The starting design is a 73-residue, two-helix minibinder against a Campylobacter thioredoxin, and modelling cannot place it reliably on that target. All structures and binding outcomes here are computed rather than measured.

Target sequence: MKLKSLIIACLLIFMYGCSKNDKSEDTTPISSSMSENYDRSFTLTLNDGKNLNMQRNSEGFDIEDNNKAVLFTFFTTWCPPCKAEIPHLVSLQDKFKNELRIIGVLMEERTADEISEFIKMYNINYRVAYGESNFFFAKALGEVVGIPYSVLYYPNGKYATHYIGLVPEEMLESDIKKVIS

Starting design: MLEEYLRVMQRIFRERQFLIREHQRIQRELRRQGASPEALDRVDEIFAREYQRVQDKEIQNLREFMEWALQQW

## Variant 1: R31L+A48V+Y51V

R31L+A48V+Y51V is predicted to weaken binding relative to the start, which remains the working design. Helix 1 loses a positive charge, while helix 2 takes two β-branched valines, one replacing an aromatic ring. Neither design has a dependable pose, so contacts cannot explain the decline.

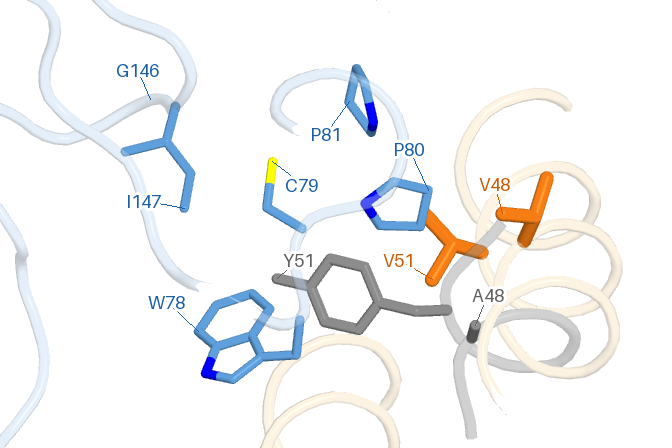
Y51V and A48V near target W78, P80, P81 and I147, with old side chains gray, new ones orange and target residues blue. In every panel, a dashed line is a polar contact in that particular model; the description keeps to bonds found in a majority of the models.

## Variant 2: E58F+W73Q

With E58F+W73Q, computed binding goes up sharply, and both substitutions enter the working design. The binder now settles into a credible pose. Yet F58, replacing an acid on helix 2, has no consistent target partner, and terminal Q73 only grazes target L3. These contacts do not explain the gain, and neither substitution can be credited alone.

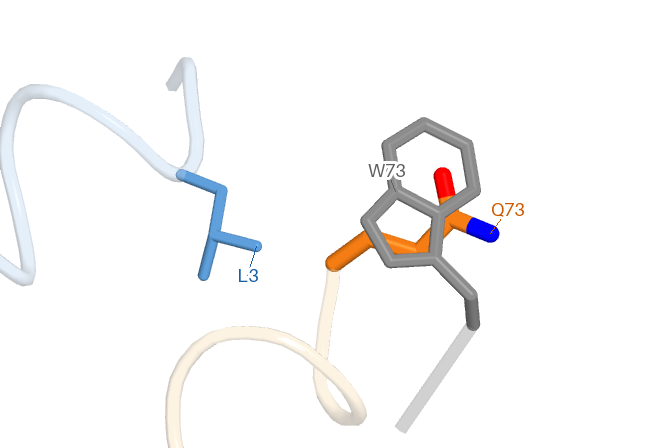
W73Q beside target L3, with the old binder superimposed on the new pose.

## Variant 3: F13L

F13L is predicted to be highly damaging and is not kept. On helix 1, F13 rests against target F14; with leucine, the binder has no reliable placement. Since leucine is also hydrophobic, the ring's reach or flat shape probably matters.

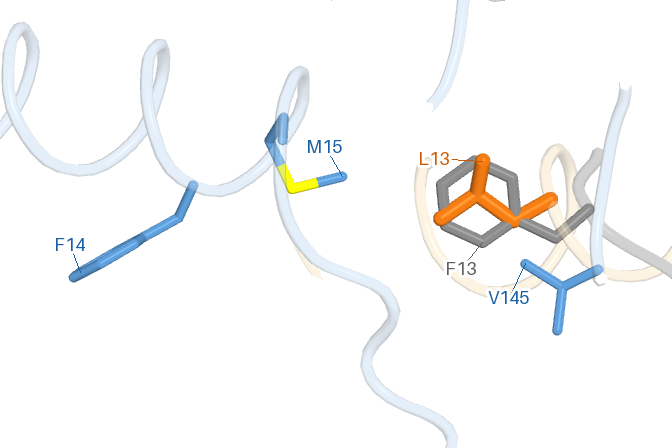
F13L with target F14, M15 and V145.

## Variant 4: L6F+Y51R

Computed binding falls steeply with L6F+Y51R, so the working design stands. L6 on helix 1 only brushes target I13. Y51 on helix 2 lies against target W78, P81 and I147 and hydrogen-bonds to the I147 backbone. The variant's pose is uncertain. Arginine plausibly suits this largely nonpolar patch poorly, though L6F may contribute.

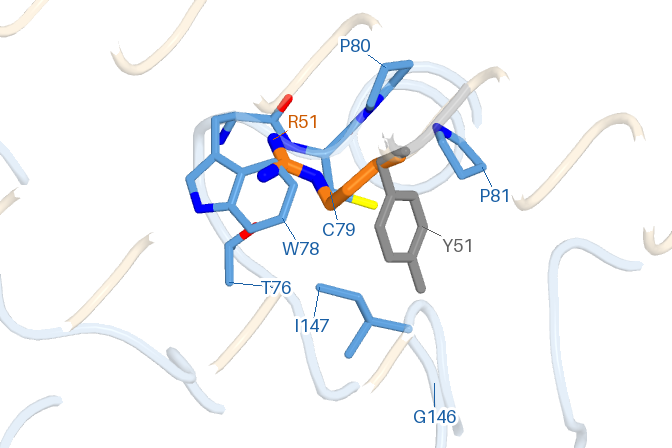
Y51R overlaid on the earlier pose, near target W78, P81 and I147.

## Variant 5: L19Y+Y51L

L19Y+Y51L is predicted to impair binding severely and is set aside. L19 on helix 1 has only a glancing contact with target W78, and the variant cannot be placed with confidence. Leucine keeps position 51 hydrophobic but lacks the ring and the hydroxyl for bonding to target I147. That is a likely cost, although the added bulk at 19 could also matter.

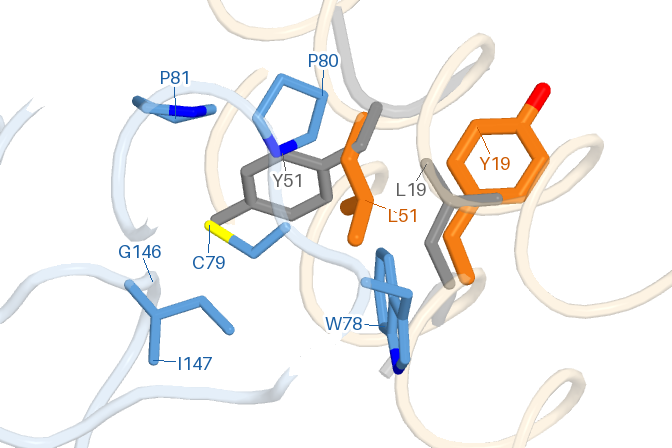
Y51L and L19Y overlaid on the earlier pose, near target W78, P81 and I147.

## Variant 6: R21M+R28N

For R21M+R28N, the prediction is much weaker binding, and both arginines stay. From helix 1, R21 forms a salt bridge with target E143, and R28 with target E109. Neutral replacements cannot make these pairs, and no dependable pose remains, suggesting that at least one bridge helps orient the binder.

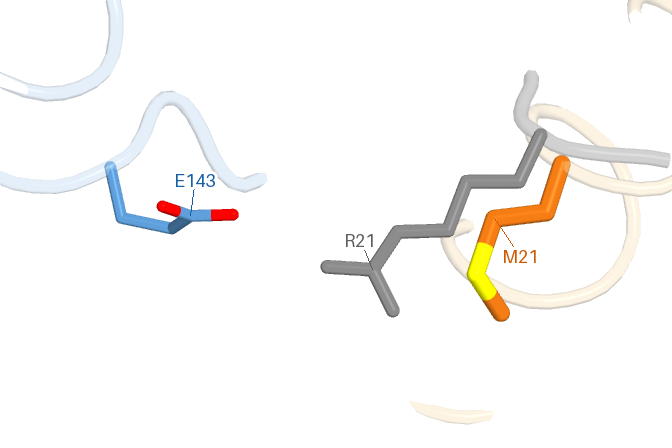
R21M overlaid on the earlier pose, beside target E143.

## Variant 7: R31K+Y51K+Q55T

R31K+Y51K+Q55T sends computed binding far down and is dropped. Binder R31 pairs with target E114 while lying near the like-charged R110, and Q55 has no regular partner. The variant lacks a reliable pose. Lysine preserves the charge at 31 but cannot reproduce the aromatic packing at 51, making Y51K the likeliest of three possible causes.

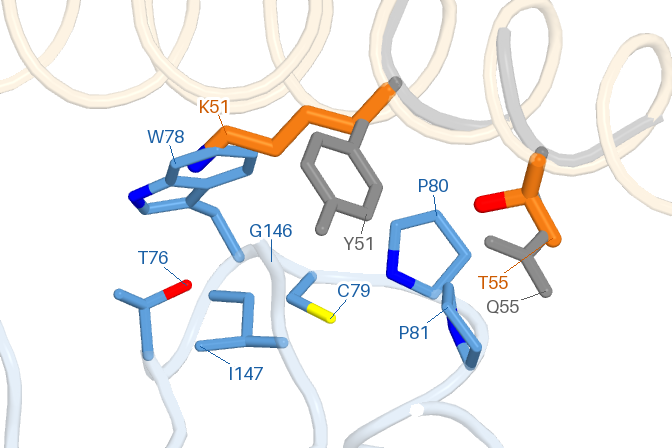
Y51K and Q55T overlaid on the earlier pose, near target W78, P81 and I147.

## Variant 8: R16M+Q27M+L70R

R16M+Q27M+L70R is predicted to strengthen binding greatly, and all three substitutions carry forward. On helix 1, R16 only skims target V145, G146 and I164, whereas M16 packs against G146. M27 gains a light contact with target R110, while position 70 on helix 2 stays unengaged. The binder shifts, bringing its F13 onto target I164. Methionine may suit this nonpolar surface better than arginine, but its effect is not isolated.

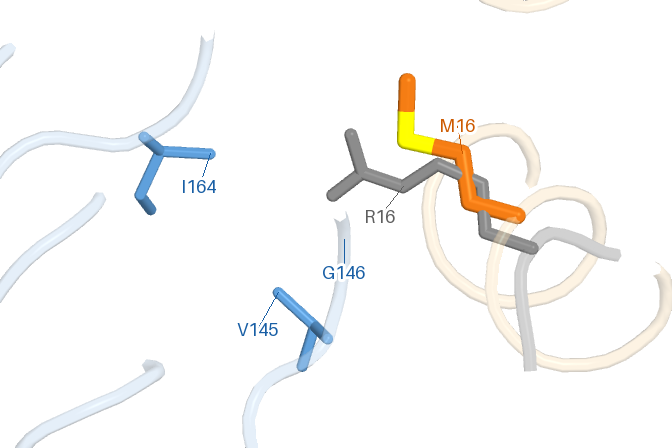
R16M with target V145, G146 and I164.

## Variant 9: A48S

A48S is predicted to be tolerated, without an advantage, so alanine stays. Serine keeps this helix 2 position against target P80 and, as the pose shifts, adds a hydrogen bond to the target's W78 backbone. The bond may only repay the cost of taking the hydroxyl out of water.

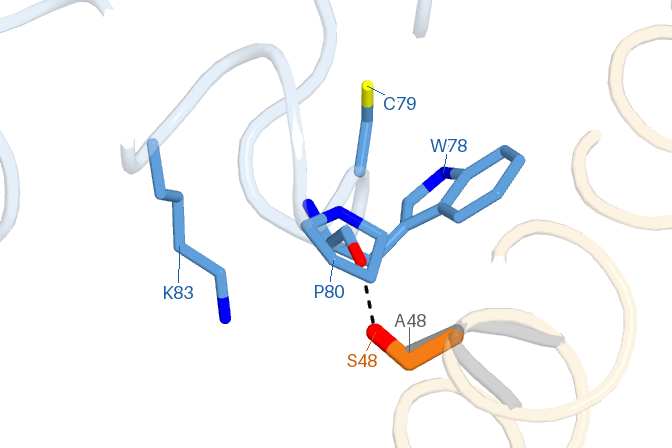
A48S near target W78, C79 and P80, with the old binder superimposed on the new pose.

## Variant 10: F13W

Computed binding goes down with F13W, and phenylalanine is retained. Binder F13 now touches both target V145 and I164, while tryptophan, in a shifted pose, keeps only V145. Together with F13L, this suggests a site fitted to phenylalanine's size and shape.

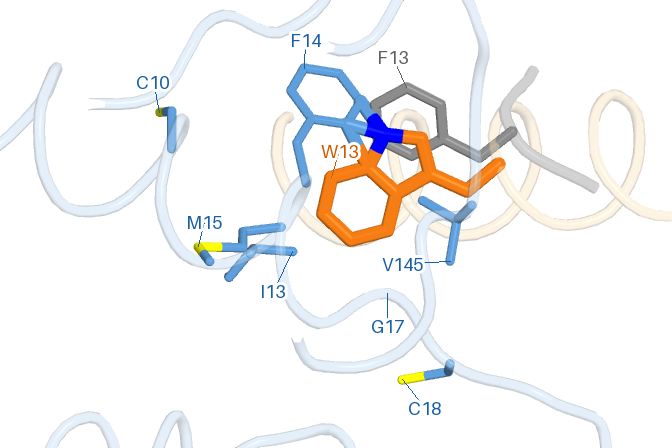
F13W with target I13, F14, M15 and V145.

## Variant 11: A48G

A48G leaves computed binding about level and is not adopted. The binder moves, trading alanine's packing against target P80 for faint contacts with W78 and P80. The methyl group appears dispensable, since glycine, alanine and serine fare similarly.

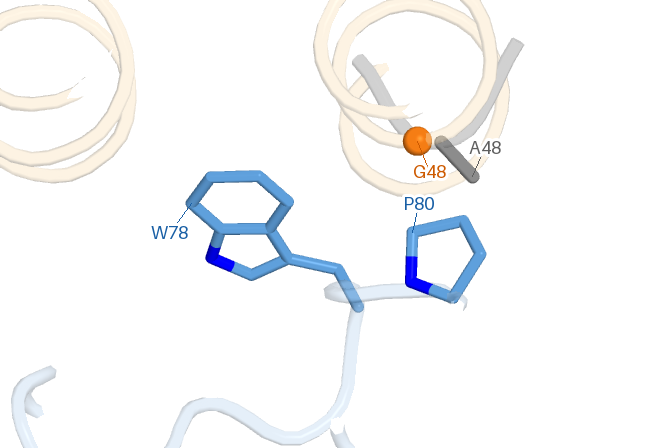
A48G with target W78 and P80.

## Variant 12: Y51I

Y51I is predicted to weaken binding drastically, so tyrosine stays. Binder Y51 contacts target W78, C79, P81 and I147 and hydrogen-bonds to the I147 backbone; isoleucine reaches only W78. The pose also changes, separating binder I20 from target W78 and binder Q52 from target P80. This single substitution supports reading Y51 as an anchor that holds other contacts in place.

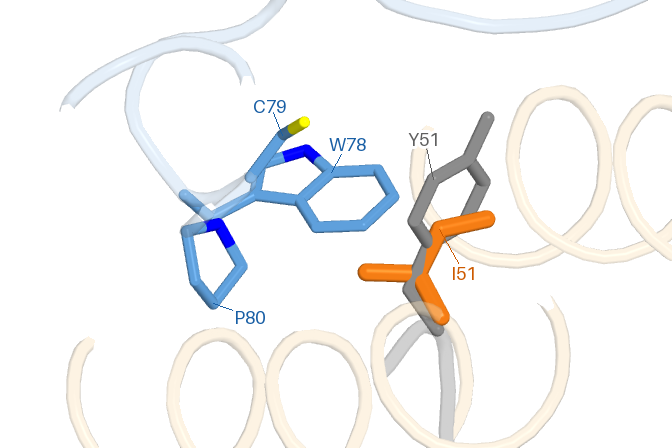
Y51I near target W78, C79 and P80, with the old binder superimposed on the new pose.

## Variant 13: Q24Y+R31Y

Q24Y+R31Y brings a large drop in computed binding and is discarded. On helix 1, Q24 lies against target F135 and R31 bridges to target E114. With two tyrosines, the placement becomes uncertain. Crowding at 24, loss of the charge pair at 31, or both could be responsible.

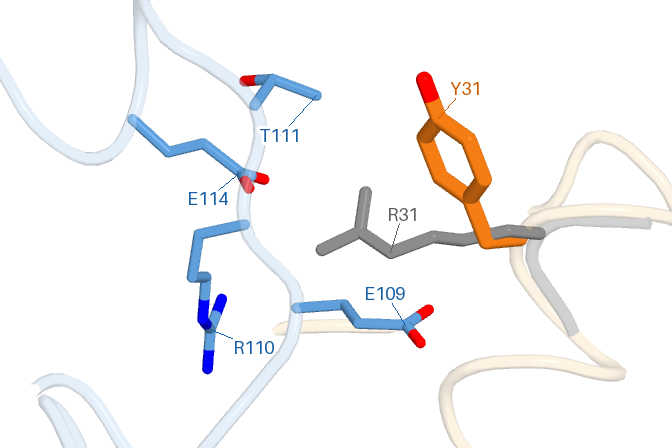
R31Y overlaid on the earlier pose, near target E109, R110 and E114.

## Variant 14: Q55H

Q55H is predicted to improve binding and joins the working design. On helix 2, Q55 by now rests against target P81. Histidine keeps that contact, adds packing against target L166 and hydrogen-bonds to its backbone. The likely advantage is a rigid ring that supplies both a packing face and a polar nitrogen.

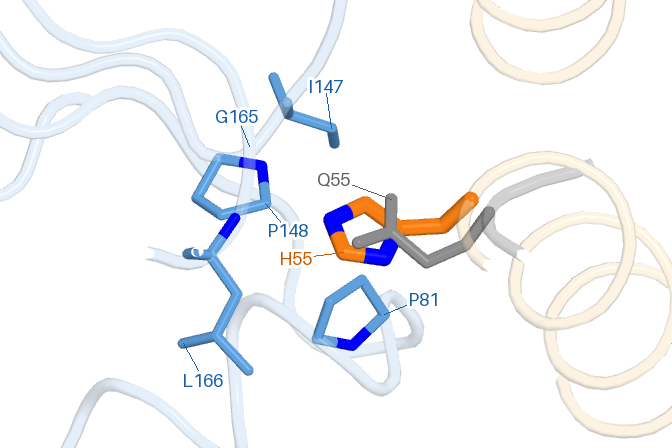
Q55H with target P81, G165 and L166.

## Variant 15: M66L

Predicted binding hardly changes with M66L, and methionine remains. Neither side chain at this helix 2 position engages the target consistently. Elsewhere, binder L6 gains packing against target F14, with no evident benefit.

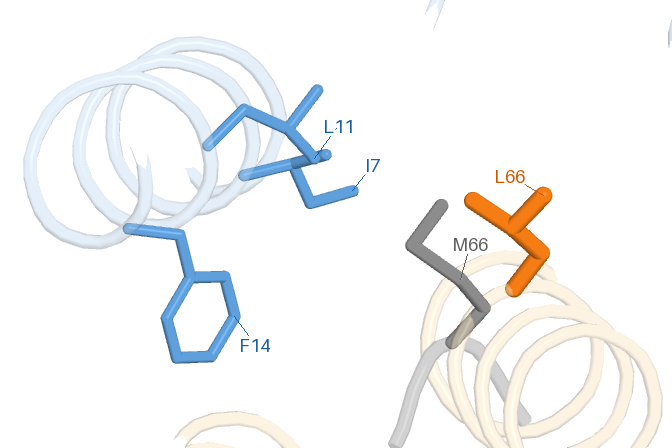
M66L with target I7, L11 and F14.

## Variant 16: L6R+F65I

L6R+F65I is predicted to be roughly neutral and is not carried forward. Position 6 on helix 1 and position 65 on helix 2 lack lasting target contacts before and after, which probably explains their tolerance. The pose shifts and brings binder D44 near the like-charged target E108, without apparent net cost.

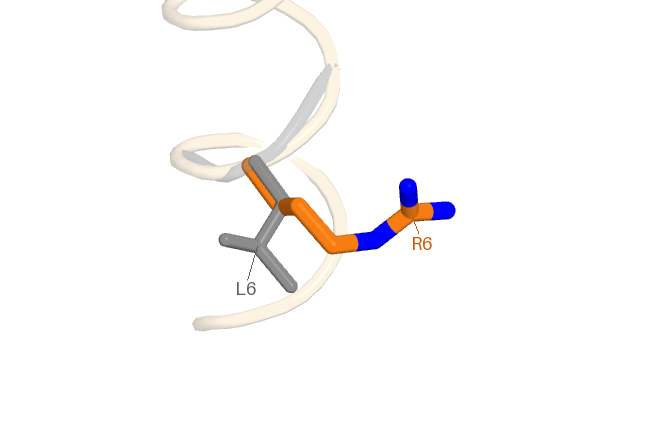
L6R, with the old binder superimposed on the new pose and no target residue near enough to draw.

## Variant 17: M9L+F47V+A69Y

M9L+F47V+A69Y is predicted to be very damaging, leaving the working design unchanged. Positions 9 and 69 have no stable target partner in either design, while V47 on helix 2 still touches target W78, as F47 does. The binder repositions, and its A48 meets W78, but F13 leaves target I164, M16 leaves target G146, and H55 loses its hydrogen bond to target L166. The smaller residue at 47 may let the helices tilt, though the other substitutions could share responsibility.

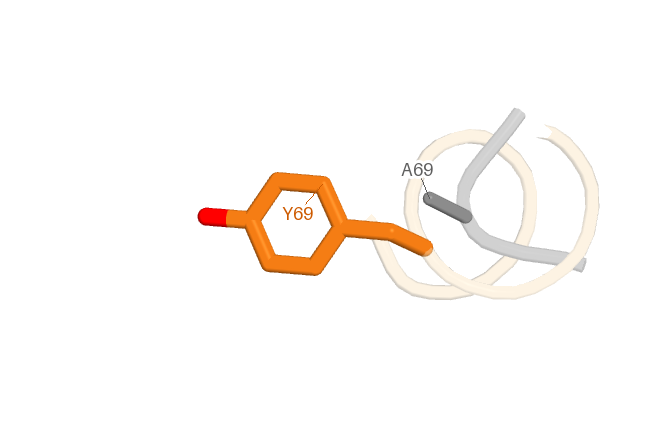
A69Y, with the old binder superimposed on the new pose and no target residue within drawing range.

## Variant 18: D44E+Q52I

D44E+Q52I is predicted to impair binding and is not kept. Both helix 2 positions retain their partners: 44 touches target W78 and bridges to R110, and 52 rests on target P80. However, the longer E44 approaches the like-charged target E108. As the pose shifts, binder I20 loses target W78 and binder R31 loses its bridge to target E114. Repulsion may contribute, but variant 16 tolerates a similar approach, and Q52I is not tested alone.

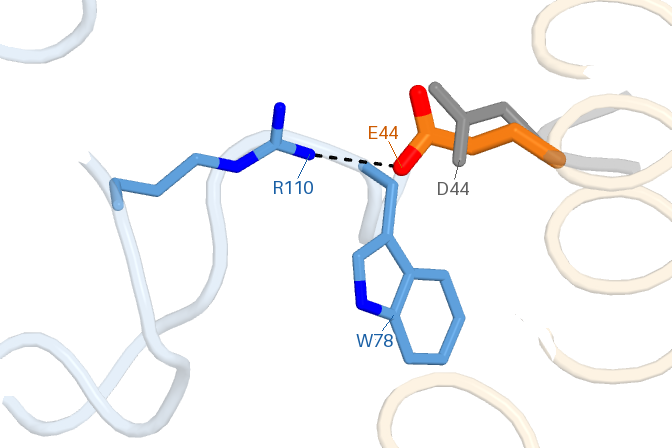
D44E near target W78 and R110, with the old binder superimposed on the new pose.

## The final design

The best design overall is variant 14, which carries R16M+Q27M+Q55H+E58F+L70R+W73Q. It has a confidently modelled interface and is predicted to bind far better than the start.

Final design: MLEEYLRVMQRIFREMQFLIREHQRIMRELRRQGASPEALDRVDEIFAREYQRVHDKFIQNLREFMEWARQQQ

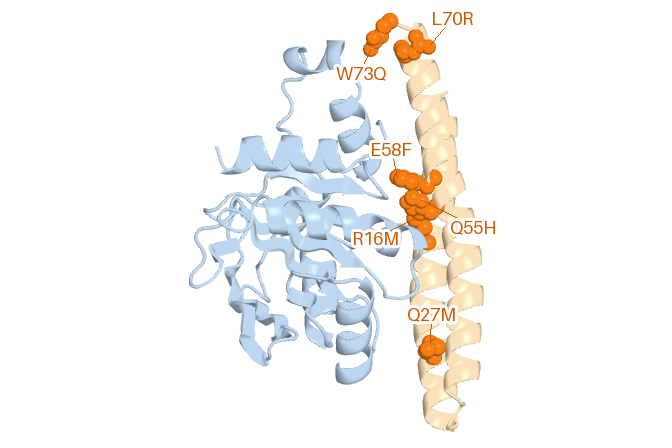
The final complex, with the target pale blue, the binder pale orange and side chains that differ from the start as orange spheres.

## What this target wants from a binder

On helix 2, the predictions favor tyrosine at 51, spanning target W78, C79 and P81 and bonding to the I147 backbone, and histidine at 55, bonding to the backbone of target L166. Binder I20, H23, D44 and F47 surround target W78, and a small residue suffices at 48, opposite target P80.

The target's nonpolar V145, G146 and I164 surface is best served by phenylalanine at 13. Binder M16 and F58 also cover it in the final pose, though each arrives alongside other substitutions. Charge pairs appear worth preserving: binder R28, R31 and D44 meet target E109, E114 and R110, respectively.

The predictions argue against replacing Y51 or resizing F13. Less certainly, because the evidence comes from combined substitutions, they disfavor neutralizing the bridging arginines, shrinking F47, enlarging Q24 and altering D44 and Q52 together. Binder positions 6, 65 and 66 appear to leave room for variation.